The target is an LPXTG-site transpeptidase (sortase) family protein from Chloroflexota.

Target sequence: MLPASAARSRAKIFSQRPASSVDLIQEIPALHIAARILGVPQSGSSWDVRWLGAAVGWLEGSAFPTWAGNTVLAGHVWNADNTPGVFASLRELRRGHLVHIHAFGRTYVYEVRENKVIEGPDAAGEVFRHEEEDWITLLTCEGYDPLTGRYRSYRIVRAVRVEVK

Starting minibinder: MSSAERLIDVLDELMRRRGKRLSDSIRRRLRRFFREHGLDDDDDDDELEYYVQRFAGKNYFIVAFGGYFFQVTDDDNLEIQKLR

Every structure and binding effect described here is predicted by computation, not measured.

The first variant swaps F to V at binder position 55, and the predicted effect is unfavorable for binding. F55, on the binder's first strand, nestles among target L24, I37, L38, G39, W58, F64 and P65. With valine, no reliable bound structure emerges, probably because it is too small to fill this largely hydrophobic pocket.

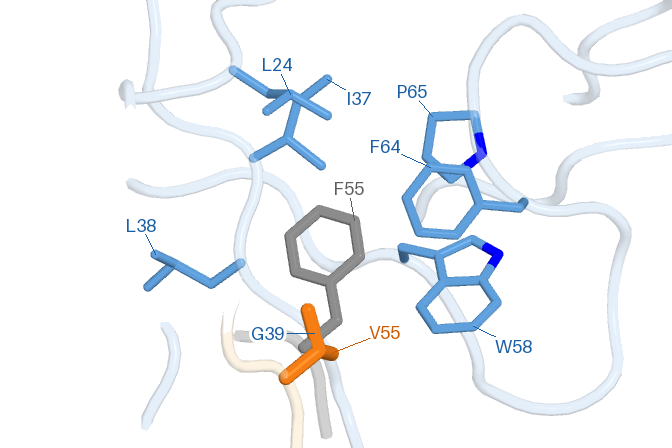
F to V at position 55, with the old side chain gray, the new one orange, and target residues including L24, W58 and F64 blue. The close-ups each come from a single predicted structure, whose polar contacts are dashed; the text follows the consensus of the predictions, so the two can differ.

The variant with Y to R at position 51 should bind less avidly than the running best, still the starting design. Y51, on the same strand, rests against target F104 and hydrogen-bonds to its backbone. Arginine trades the ring for a flexible, charged chain, and the binder's placement becomes uncertain.

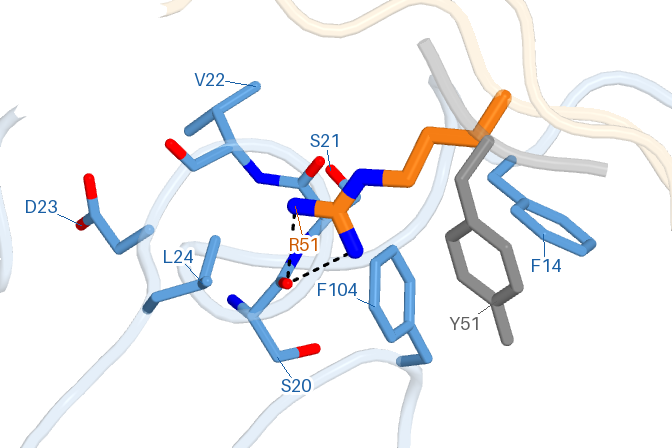
Y to R at position 51, with target V22, L24 and F104.

Y to T at position 51, placed in the running best, shifts predicted binding unfavorably. Again there is no dependable pose. Threonine retains a hydroxyl but presumably lacks the reach and aromatic surface that tyrosine offers target F104.

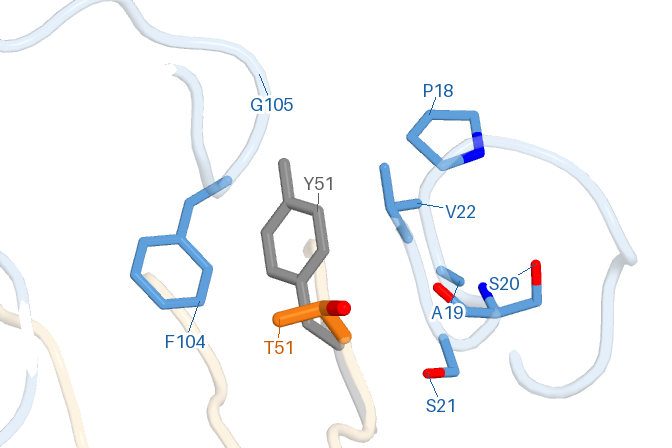
Y to T at position 51, with target V22, F104 and G105.

For Q to N at position 53, the computed effect on binding is unfavorable. Q53, also on the first strand, lies against target L24. Asparagine gives no trustworthy complex, perhaps because shortening the side chain leaves a polar amide with less carbon to offer the leucine.

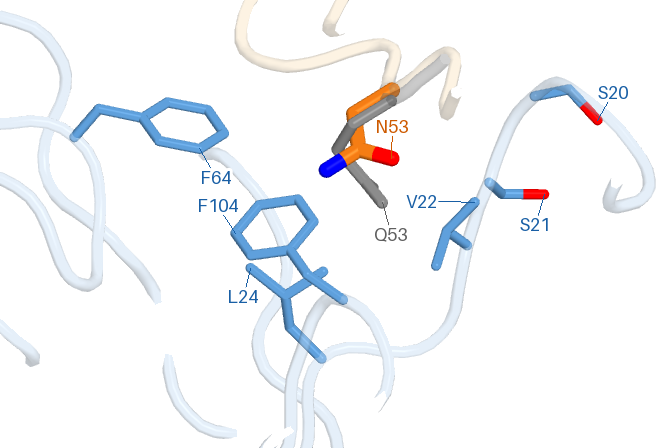
Q to N at position 53, with target L24, F64 and F104.

The variant with Y to T at position 50 should bind about as the running best does, and it is not kept. Binder Y50 contacts target I13 and A19 and hydrogen-bonds to the backbone of F14. Threonine keeps A19 and forms a backbone-to-backbone bond with target S20, while binder L14 loses target F14 and binder V52 loses its backbone bond to target S21. Gains and losses may roughly cancel.

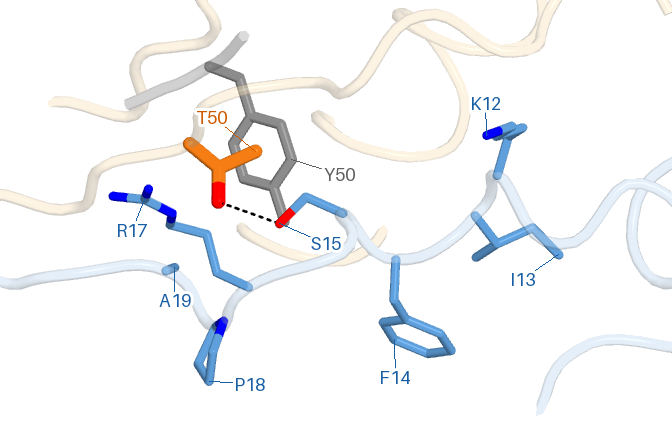
Y to T at position 50, with target I13, F14 and A19.

Swapping L to E at position 83 moves predicted binding in a favorable direction. The leucine, in the binder's tail, only grazes target R106, whereas glutamate lies against it and forms a salt bridge. That charge pairing likely explains the gain, even though binder L14 loses contact with target F14. The running best now carries E83.

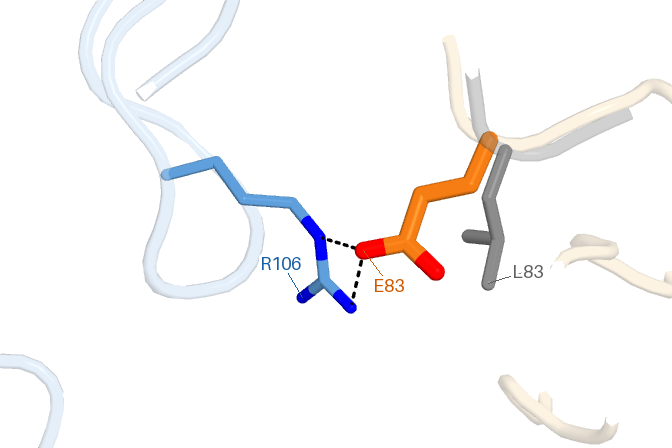
L to E at position 83, with target R106.

E to Y at position 49 is predicted to be roughly neutral for binding. Binder E49, on the first strand, forms a salt bridge with target R106. Tyrosine instead meets target S20, V22, F104 and G105 in a different pose, where new packing may offset the lost charge pair. E49 stays.

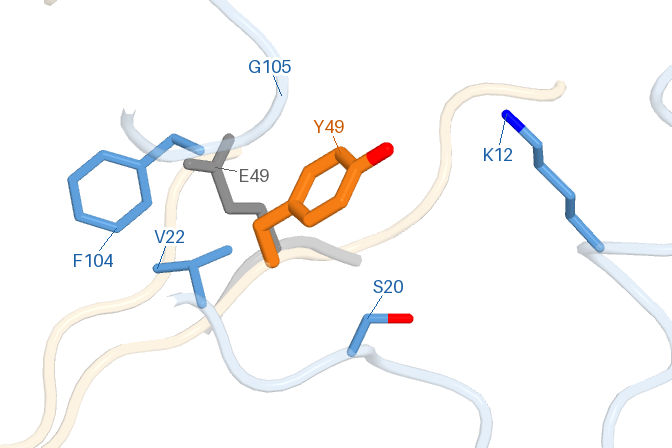
E to Y at position 49, with target S20, V22, F104 and G105.

The variant combining E to Y at position 49 with Y to T at position 51 should bind far less avidly than the running best. It removes both a salt bridge to target R106 and the ring beside target F104, and no clear pose results. The earlier setback with T51 alone makes that swap a suspect, though both may contribute.

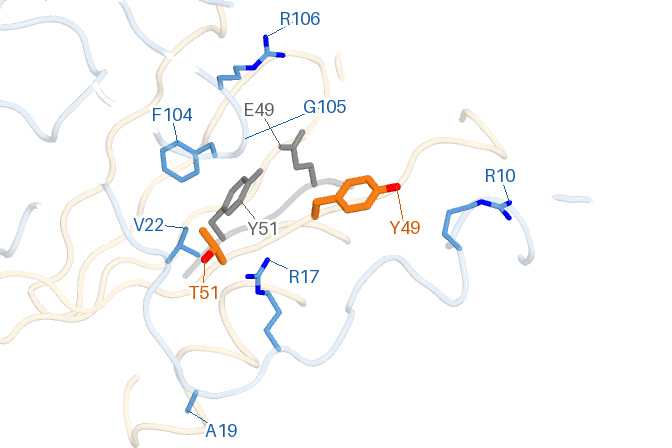
E to Y at position 49 and Y to T at position 51, with target F104 and R106.

L to I at position 48 and R to D at position 84 together shift predicted binding favorably, and both enter the running best. Loop residue L48 has no consistent target contact, while isoleucine brushes target Q16 and R17. Binder Y50 also gains contact with R17. At the binder's end, aspartate skims target R161 and V164 just as arginine does. An acid may sit more comfortably near R161, but these contacts are light and neither swap can be credited alone.

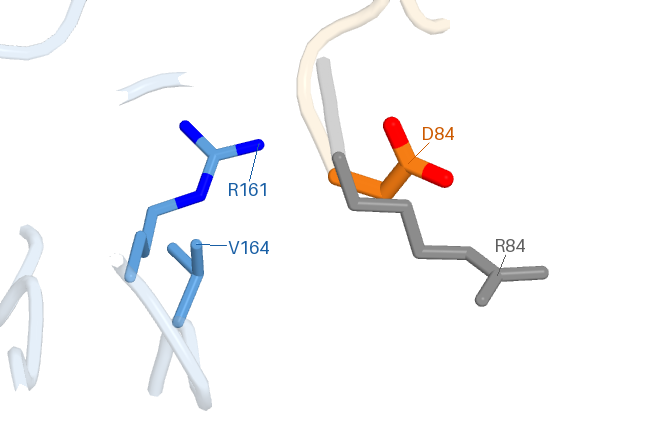
R to D at position 84, with target R161 and V164.

In this new background, E to Y at position 49 is strongly unfavorable for predicted binding. Binder E49 now forms salt bridges with both target R17 and R106, and tyrosine leaves the pose unresolved. The glutamate's larger role may explain why a previously tolerated swap is now costly.

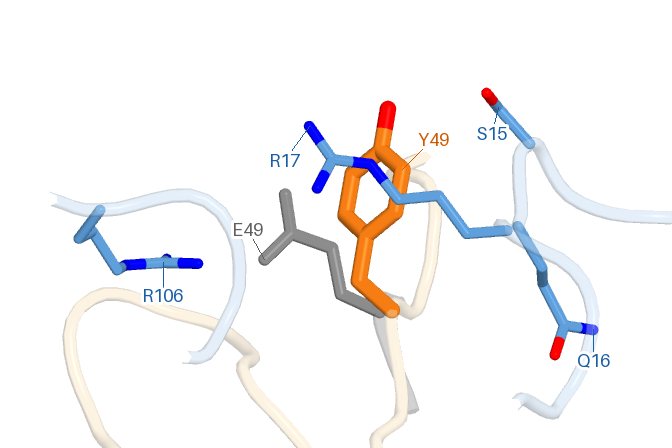
E to Y at position 49, with target R17 and R106.

The variant with Y to E at position 50 and F to Y at position 69 is expected to bind much less avidly than the running best. Binder Y50 lies along target R17, P18 and A19, hydrogen-bonding to the backbone of R17 and A19. F69, on the third strand, contacts target W67, F104 and R106. No credible complex forms, and either the lost ring at 50 or the added hydroxyl at 69 could be responsible.

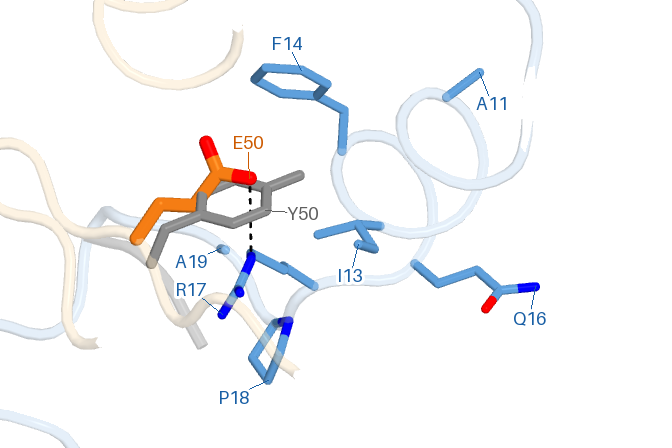
Y to E at position 50, with target R17, P18 and A19.

Placing D to S at position 9 and E to S at position 79 in the running best shifts predicted binding sharply for the worse. D9, in the first helix, pairs with target R10, and E79, on the fourth strand, leans on target W67. The serines offer neither charge nor length, and the binder finds no convincing position. Which loss matters more is unclear.

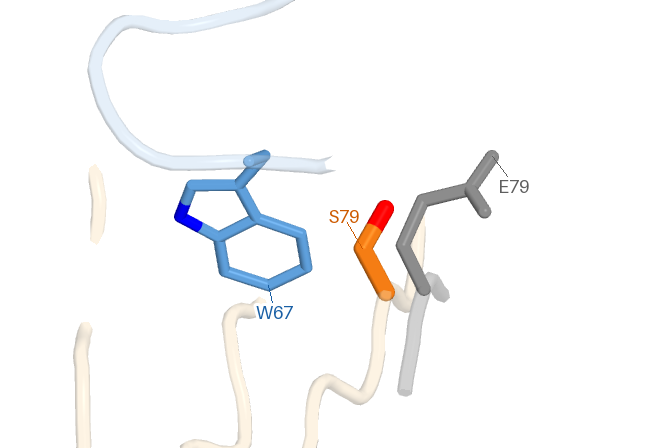
E to S at position 79, with target W67.

For Q to L at position 53 with Q to K at position 71, the computed effect is strongly favorable for binding. The pose shifts, and position 53 exchanges target L24 for F64. On the third strand, K71 keeps glutamine's contact with target W67 and adds F64. Binder A56 gains target W58, while binder Y50 loses its packing against target R17 and P18. Leucine and the long lysine chain plausibly suit these aromatic surfaces, though their shares cannot be separated. Both are carried forward.

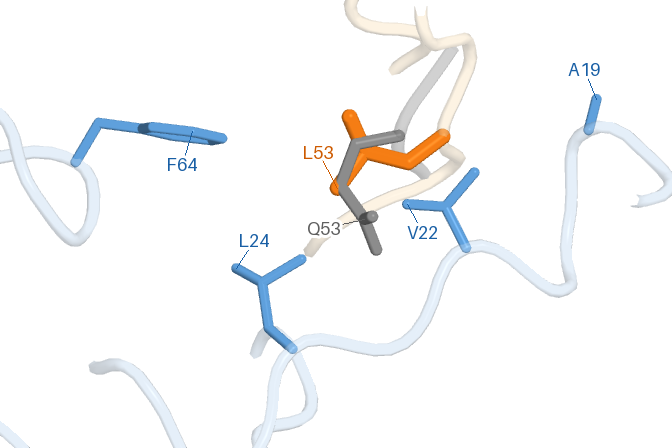
Q to L at position 53, with target L24 and F64.

With Y to T at position 51, the updated running best should bind far less avidly. Threonine still touches target F104 but loses the hydrogen bond to its backbone. As the pose shifts, binder E49 loses its salt bridge to target R106, and binder F69 leaves F104 and R106. A new contact between binder V10 and target I13 does not compensate. Y51 appears to hold its neighbors in position.

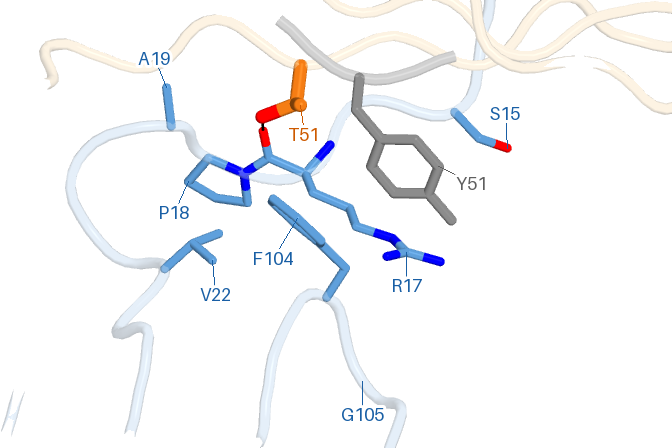
Y to T at position 51, with target V22, F104 and G105.

E to Y at position 49, in this same running best, shifts predicted binding unfavorably. Here the glutamate forms salt bridges with target K12 and R106. Tyrosine gives these up for contact with target F14 in an altered pose, apparently a poor exchange.

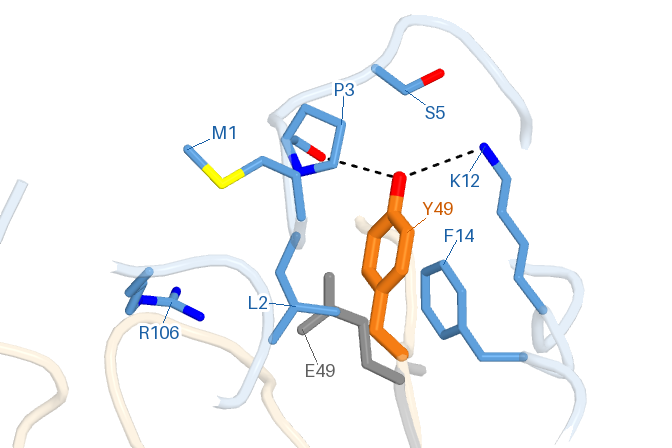
E to Y at position 49, with target K12, F14 and R106.

For L to V at position 53, the predicted effect is favorable for binding. Leucine contacts target F64, while valine, in an adjusted pose, reaches L24 and F104 as well. Binder Y51 gains target V22, binder V52 forms a backbone-to-backbone bond with V22, and binder Y60 gains target W58 as binder A56 loses it. The compact, strand-friendly valine probably lets the first strand seat more closely. This swap is kept.

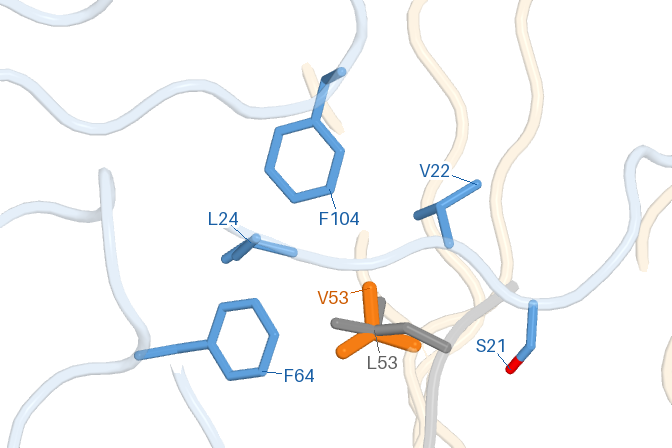
L to V at position 53, with target L24, F64 and F104.

The resulting design is the best overall, predicted to bind far better than the start through a confidently modelled interface. It carries I48, V53, K71, E83 and D84.

Final sequence: MSSAERLIDVLDELMRRRGKRLSDSIRRRLRRFFREHGLDDDDDDDEIEYYVVRFAGKNYFIVAFGGYFFKVTDDDNLEIQKED

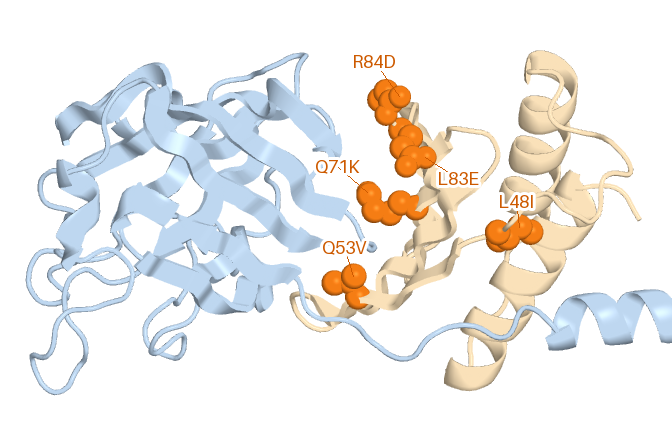
The final complex, with the target pale blue, the binder pale orange and side chains that differ from the start as orange spheres.

Against this target, the predictions favor a binder strand that bonds backbone to backbone with target V22 and presents three well-fitted side chains. These are a large aromatic at 55 for the pocket around target L24, W58 and F64, a compact hydrophobic residue at 53, and a tyrosine at 51 that both packs against target F104 and hydrogen-bonds to its backbone. Binder Y60, I62, F69, K71, E79 and Q81 extend the interface over target F64, W67 and F104, although none is tested alone.

At the edges, the predictions favor glutamates at binder positions 49 and 83 facing target R106, and binder K58 pairs with target E60 in the model. They argue against valine at 55, asparagine at 53, and arginine or threonine at 51. The paired swaps at 50 and 69 and at 9 and 79 are also best avoided. Tyrosine at 49 is neutral at best and costly in later backgrounds, so a swap tolerated once needs checking again whenever the rest of the binder changes.